The target is an (S)-ureidoglycine aminohydrolase cupin domain-containing protein from Gammaproteobacteria.

Target sequence: MLPAKISKEEAMGVIFQRDDVTAKTHPDGHKTESVATMSSSDGKFHSGMYRSGKTRIDISKPYGVNEFMYFVSGSVTLTSSDGSAMTINTGEAVTMPKEWTGVWETDGYEKIWVIYSDE

Starting minibinder: NKKESEERVNKIINYLKENKGQYALILGQVIVAKKLSKFSEDEQILILKKIKKLGDKRVLDIAADTLSNGVKGVSKKVKKLVKKYQ

Predicted structure:
């Protein structure tokens, strides 16, 4: 297993032109594209880039993984179950705990992400 | 053994039913791919058959998409069944 680089151009969106990008259309009609840069041999560590259109997702059960996210375009608003809210904008990062519940709302974004799950 | 396989199959199906909303996020896709990759060809077939019988289209779409796009080394037989059920 070798280091996997995300070049400057890829981070700005060019990575989504790769042949290994997975495109999906979800029940509310929004579209996503994902590309993985790493999945560790023990299966606990994953990284990649993700692009999403406009959506609102209720996360009523725990998030389930710890995730680091850095937003390279767009934004997301996270409204936690206690009612507190924050918006993560382009150039900002957020760490998401596996216990989190709340609402994920966006008009669209692209992010670099890292997921850890000890299973 | 068959009893243990069916129990694991029922558990993953229940997981998908309870967590289908998260599949629109990358964490949900990563989790489901990881879970389904641990099942044999025969178990993946049983998963698809049981989900088809449930009649929950979203759970079927999640399982089908994961086996087509998220899990490496999925057999031709499983991919054919995915195509048949979609």
């Amino acid at each position: 297993m070798l280091p996997a680089k995300i070049s400057k151009e890829e981070a700005m969106g060019v990575i989504f032109q790769r042949d290994d990008v997975t495109a999906k259309t979800h029940p509310d009609g929004h579209k996503t594209e994902s590309v993985a840069t790493m999945s560790s041999s023990d299966g606990k560590f994953h990284s990649g880039m993700y692009r999403s259109g406009k959506t609102r997702i209720d996360i009523s059960k725990p998030y389930g993984v710890n995730e680091f996210m850095y937003f390279v375009s767009g934004s997301v608003t996270l409204t936690s179950s206690d009612g507190s809210a924050m918006t993560i904008n382009t150039g900002e990062a957020v760490t998401m705990p596996k216990e989190w519940t709340g609402v994920w709302e966006t008009d669209g974004y692209e992010k670099i992400w890292v997921i850890y799950s000890d299973e | 053994n068959k009893k243990e396989s069916e129990e694991r199959v029922n558990k993953i199906i229940n997981y998908l039913k309870e967590n289908k909303g998260q599949y629109a996020l990358i964490l949900g896709q990563v989790i489901v791919a990881k879970k389904l990759s641990k099942f044999s060809e025969d178990e993946q077939i049983l998963i698809l058959k049981k989900i088809k019988k449930l009649g929950d289209k979203r759970v079927l779409d999640i399982a089908a998409d994961t086996l087509s796009n998220g899990v490496k080394g999925v057999s031709k037989k499983v991919k054919k069944l995915v195509k048949k059920y979609q």

All structures and binding effects here are computed estimates, and only experiments could confirm them.

What happens when the starting binder, our first parent, receives Leu25Phe in a loop and Gln29Arg in helix 2?

Result: Predicted affinity decreases sharply. In the parent, Leu25 rests against target Ile57, Ile59 and Trp104, while Gln29 touches target Lys24 and hydrogen-bonds to target Tyr50. The mutant cannot be placed reliably. Phenylalanine may crowd the hydrophobic patch, or arginine may repel the lysine.

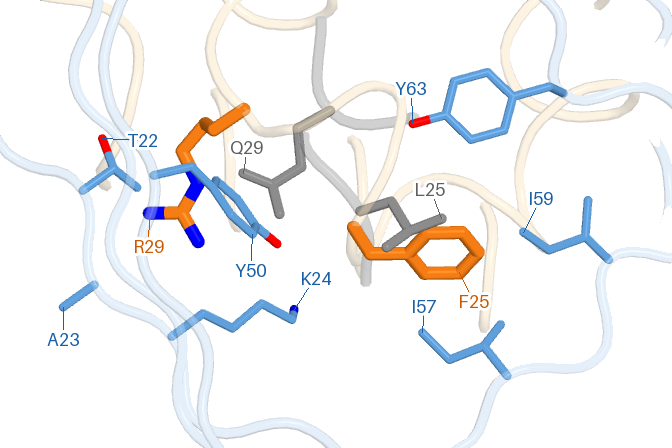
Leu25Phe and Gln29Arg near target Lys24, Tyr50, Ile57 and Ile59, with old side chains gray, new ones orange and target residues blue. Here and below, any dashes link polar atoms that lie close in one sampled model; a bond that most other predictions lack is treated as absent in the text.

How does Glu18Val, in helix 1, compare with the same parent?

Result: This mutant also shows a large decrease in predicted affinity. Glu18 forms a salt bridge with target Lys61, which valine cannot make. Valine also suits helices less well. Either could matter, but the modelled complex is too uncertain to tell.

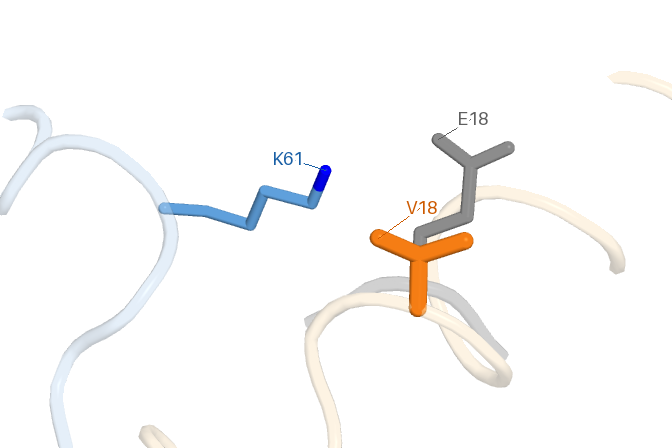
Glu18Val beside target Lys61.

What about Tyr23Val in helix 1 with Lys38Leu in helix 2?

Result: Predicted affinity decreases steeply, so the parent stays. Tyr23 lies against target Lys24, and Lys38 pairs with target Glu119. The edits remove a broad ring and a complementary charge, both plausible costs, and no dependable binding arrangement emerges.

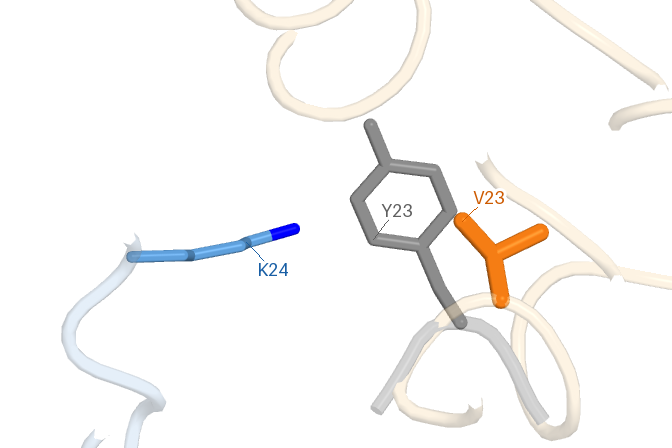
Tyr23Val beside target Lys24.

How does a mutant with Ala24Gly, Leu25Tyr and Arg58Ile fare?

Result: Again there is a large decrease in predicted affinity, and the mutant's placement is unclear. The parent's Ala24 touches target His26 and hydrogen-bonds through its backbone to target Tyr50, while Arg58, in helix 4, meets target Pro27. Glycine may loosen helix 1, and a second aromatic at 25 may again be too bulky, but no edit is isolated.

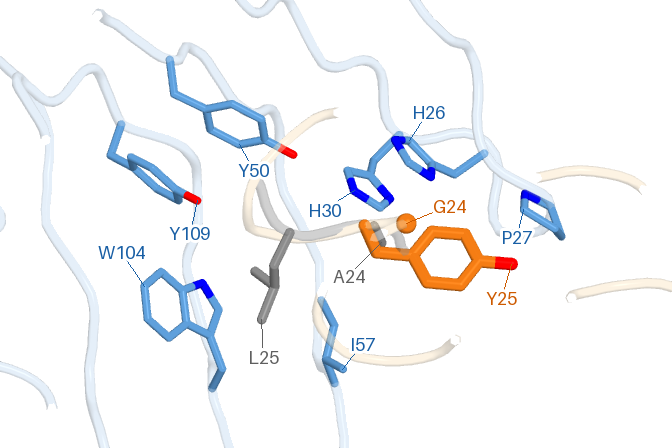
Ala24Gly and Leu25Tyr near target His26, Tyr50, Ile57 and Trp104.

What does Leu27Phe do in helix 2?

Result: Predicted affinity increases, and this mutant becomes the parent. Leucine touches target Tyr63 and Val65; phenylalanine keeps both and also reaches target Ile59. The added hydrophobic contact may help, even though binder Gln22 loses its hydrogen bonds to the target backbone and binder Asn69 draws away from target Thr22.

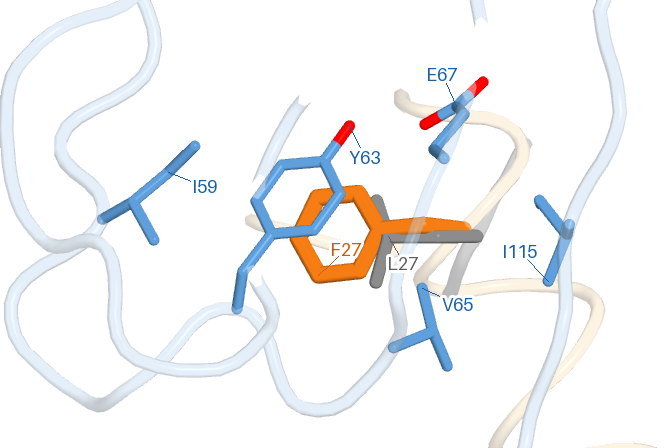
Leu27Phe among target Ile59, Tyr63 and Val65.

How does the new parent respond to Tyr23Phe with Asn69Phe?

Result: A large decrease in predicted affinity follows. Tyr23 sits against target Lys24, whereas Asn69, in helix 4, only grazes target Thr22. Losing the tyrosine hydroxyl or adding a bulky ring at the edge could be responsible, but there is no trustworthy complex to inspect.

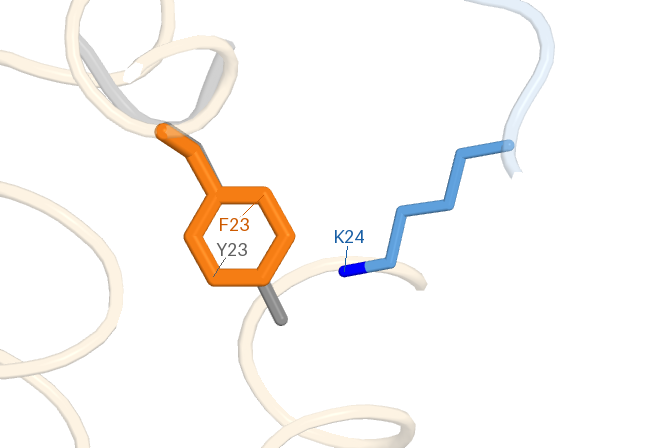
Tyr23Phe beside target Lys24.

And if Tyr23Phe is instead paired with Lys34Arg, in helix 2?

Result: Predicted affinity decreases greatly here too. Phe23 still touches target Lys24, but binder Asp65 loses its salt bridge to that lysine. Lys34 hydrogen-bonds to the backbone of target Gly43, Ser117 and Glu119; arginine keeps the latter two and misses Gly43. Its flat tip may fit less well, though Tyr23Phe, common to both mutants, is also suspect.

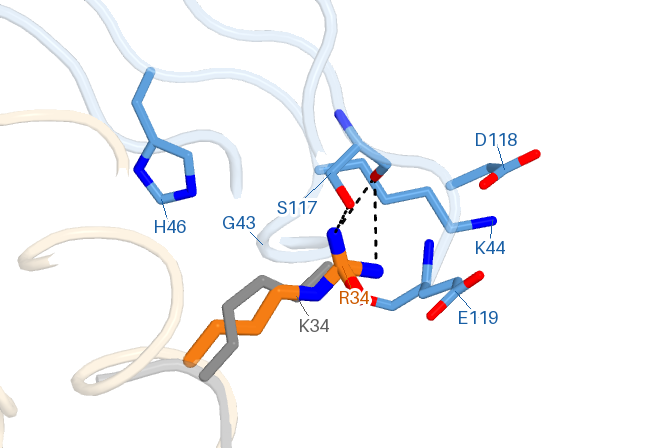
Lys34Arg near target Gly43, Ser117 and Glu119.

What comes of Asn10Asp and Ala24Gln, both in helix 1?

Result: The pair increases predicted affinity and is carried forward. Gln24 retains alanine's contact with target His26 and the backbone hydrogen bond to target Tyr50, and extends to target Pro27, His30 and Ile57. A long polar side chain plausibly suits this partly polar surface. Residue 10 has no lasting target contact in either form, though an indirect contribution remains possible.

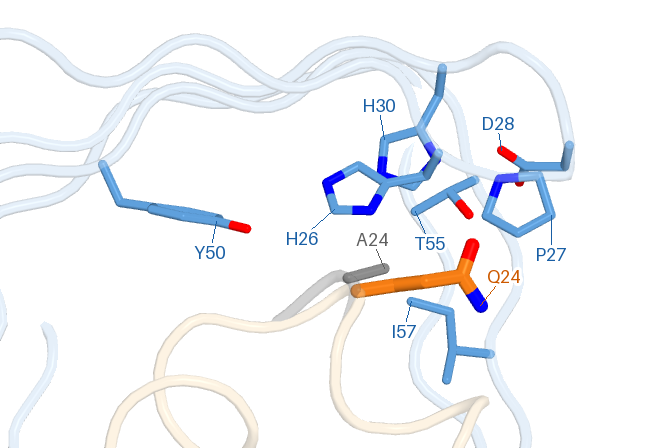
Ala24Gln among target His26, Pro27, His30, Tyr50 and Ile57.

What is the effect of Phe27Ala on this parent?

Result: Predicted affinity increases, giving a new parent. Alanine keeps only target Tyr63, giving up Ile59 and Val65. Meanwhile binder Asn19 meets target Lys61 and binder Ile31 meets target Gly64, while the Glu18 salt bridge and some contacts of binder Tyr23 and Gln24 disappear. The binder may settle differently around a small residue. Since both enlarging and shrinking position 27 have helped, size alone is no explanation.

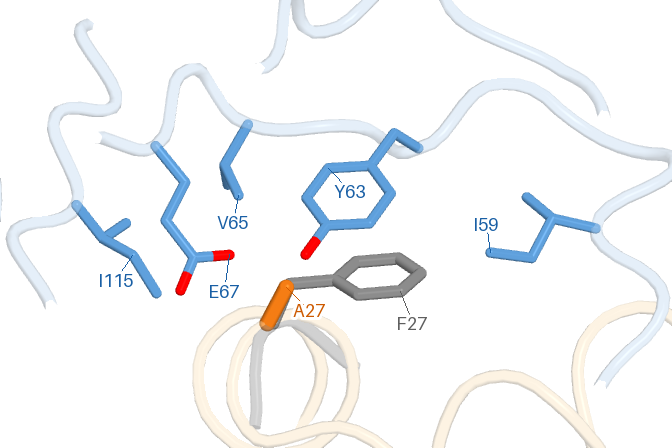
Phe27Ala near target Ile59, Tyr63 and Val65.

What happens with Ile26Ala, one position earlier?

Result: This edit decreases predicted affinity and is dropped. Ile26 lies against target Tyr50 and Trp113, but alanine reaches only Tyr50. These aromatic rings probably need a larger nonpolar partner, and new contacts from binder Tyr23 and Leu25 apparently do not compensate.

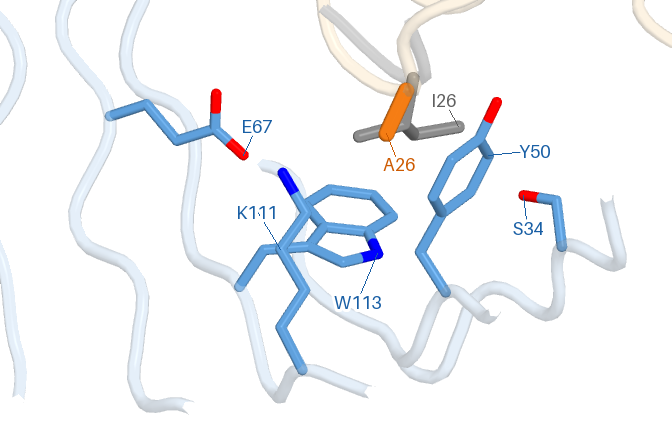
Ile26Ala near target Tyr50 and Trp113.

How do Leu25Val, Ile26Gln and Arg58Asp perform together?

Result: The mutant suffers a large decrease in predicted affinity. Val25 trades target Trp104 for Ile59, and Asp58 loses arginine's contact with target Pro27. Gln26 still touches both aromatic rings and adds a hydrogen bond to target Lys111, but puts a polar group in a hydrophobic spot. Binder Gln24 also loses its bond to target Tyr50. The cost may be spread over several of these changes.

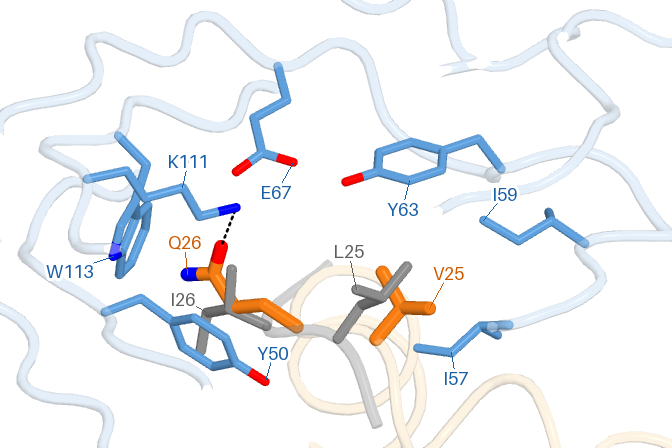
Leu25Val and Ile26Gln near target Tyr50, Ile57, Ile59, Lys111 and Trp113.

What follows from combining Gln22Lys, Ala27Gly and Ile31Gly?

Result: Predicted affinity is essentially unchanged, and the parent is kept. Residue 22 moves from target Ile59 and Lys61 to hydrogen-bond with the backbone of target Pro62 and Tyr63. Gly27 makes a backbone hydrogen bond to that tyrosine, while Gly31 loses most of isoleucine's contact with target Gly64 and Val65. Gains, including extra packing by binder Leu25 and Ile26, may balance the losses.

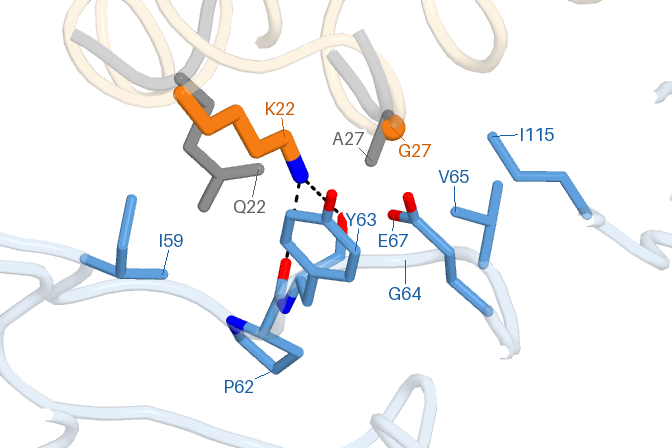
Gln22Lys and Ala27Gly near target Ile59, Pro62, Tyr63 and Val65.

Does the charge reversal Glu7Lys, in helix 1, matter?

Result: Predicted affinity holds about level, so the edit is not adopted. Neither side chain makes persistent contact with the target, which probably explains the indifference.

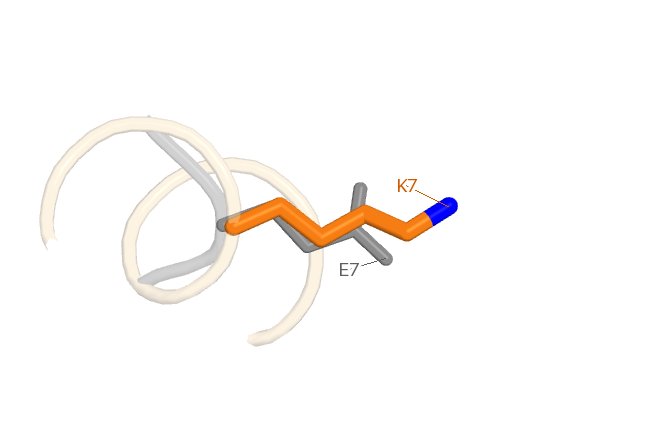
Glu7Lys, with no target residue close enough to draw.

Where do Leu25Ile, Lys34Tyr and Asp65Glu take the design?

Result: They decrease predicted affinity substantially. Ile25 keeps target Trp104 but exchanges Ile57 for Tyr63. Tyr34 leans on target Gly43 and Glu119 without lysine's hydrogen bonds. Glu65 preserves the salt bridge to target Lys24, making the other two edits the likelier causes.

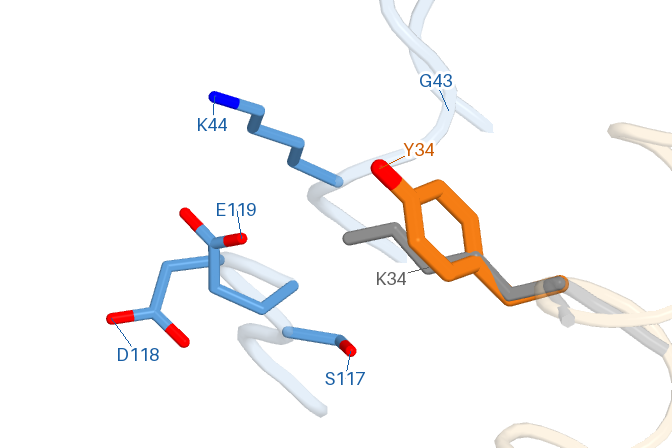
Lys34Tyr near target Gly43, Ser117 and Glu119.

What does Gly21Asp contribute in helix 1?

Result: There is no clear change in predicted affinity, and the parent remains. Glycine only brushes target Ile57, and aspartate brushes Ile57 and Asp58. The position seems peripheral, and added packing by binder Tyr23, Leu25 and Asp65 brings no evident benefit.

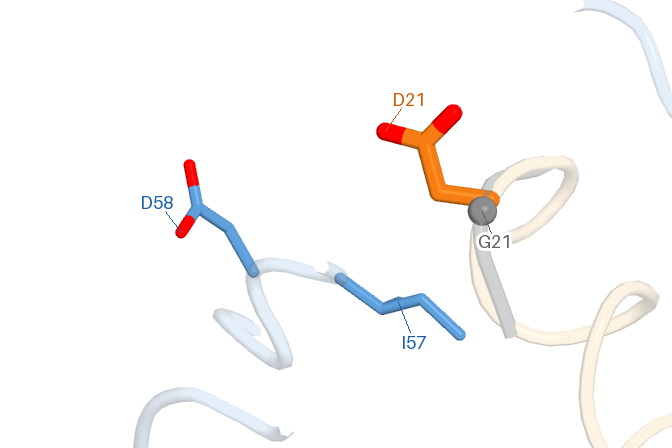
Gly21Asp beside target Ile57 and Asp58.

How does Lys34Tyr behave alone?

Result: Predicted affinity decreases, and lysine is retained. The parent's Lys34 bonds to the backbone of target Gly43, Ser117 and Glu119, and to the serine side chain. Tyrosine keeps only the bond to Glu119, so a compact, charged donor probably suits this cluster of oxygens better. The decrease is smaller than in the triple mutant, suggesting that Leu25Ile or Asp65Glu adds a cost there.

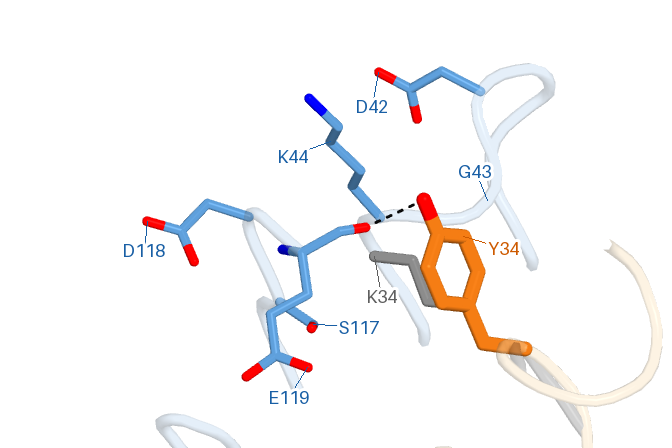
Lys34Tyr near target Gly43, Ser117 and Glu119.

What happens when helix 1 receives Ile12Val, Leu16Ile and Gln22Leu?

Result: An increase in predicted affinity makes this mutant the parent. Leu22 gives up glutamine's contact with target Ile59 and its hydrogen bond to the backbone of target Lys61, and settles against target Tyr63, a good partner for a nonpolar side chain. Binder Asp65 also gains packing with target Lys24. Residues 12 and 16 stay off the interface but could adjust the fold, so leucine cannot take sole credit.

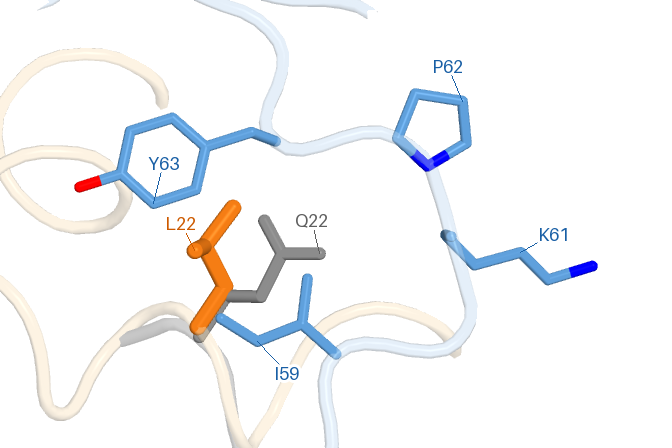
Gln22Leu near target Ile59, Lys61 and Tyr63.

This mutant is the best design overall, with a confidently modelled interface and a large increase in predicted affinity over the start. It carries Asn10Asp, Ile12Val, Leu16Ile, Gln22Leu, Ala24Gln and Leu27Ala.

Final sequence: NKKESEERVDKVINYIKENKGLYQLIAGQVIVAKKLSKFSEDEQILILKKIKKLGDKRVLDIAADTLSNGVKGVSKKVKKLVKKYQ

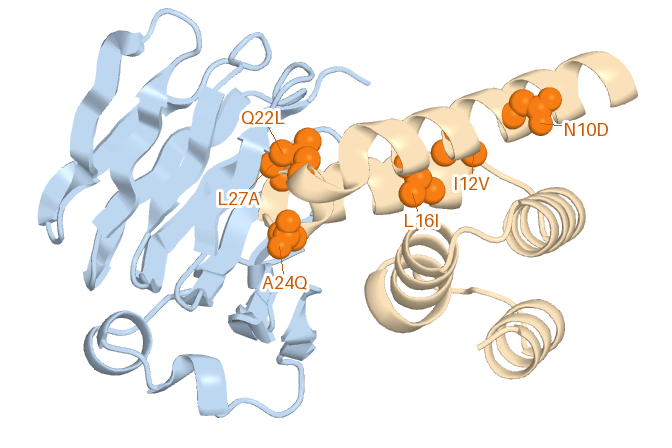
The final complex, with the target pale blue, the binder pale orange and side chains that differ from the start as orange spheres.

The predictions favor a hydrophobic center on the binder: Leu25 against target Ile57 and Trp104, Ile26 against target Tyr50 and Trp113, and Val30, never varied, against target His46 and Ile115. Beside target Tyr63, they favor leucine at 22 and alanine at 27. Around this center they favor polar partners: Gln24 reaching the target's His26 and His30, Gln29 bonding to target Tyr50, an acid at 65 facing target Lys24, and Lys34 among the oxygens of target Gly43, Ser117 and Glu119.

The clearest edits to avoid, each lowering predicted affinity alone, are Glu18Val, Ile26Ala and Lys34Tyr, although Glu18's salt bridge itself appears dispensable. Every mutant replacing binder Tyr23, Leu25 or Arg58 also fares far worse, but always with other edits present, so keeping those residues is a precaution.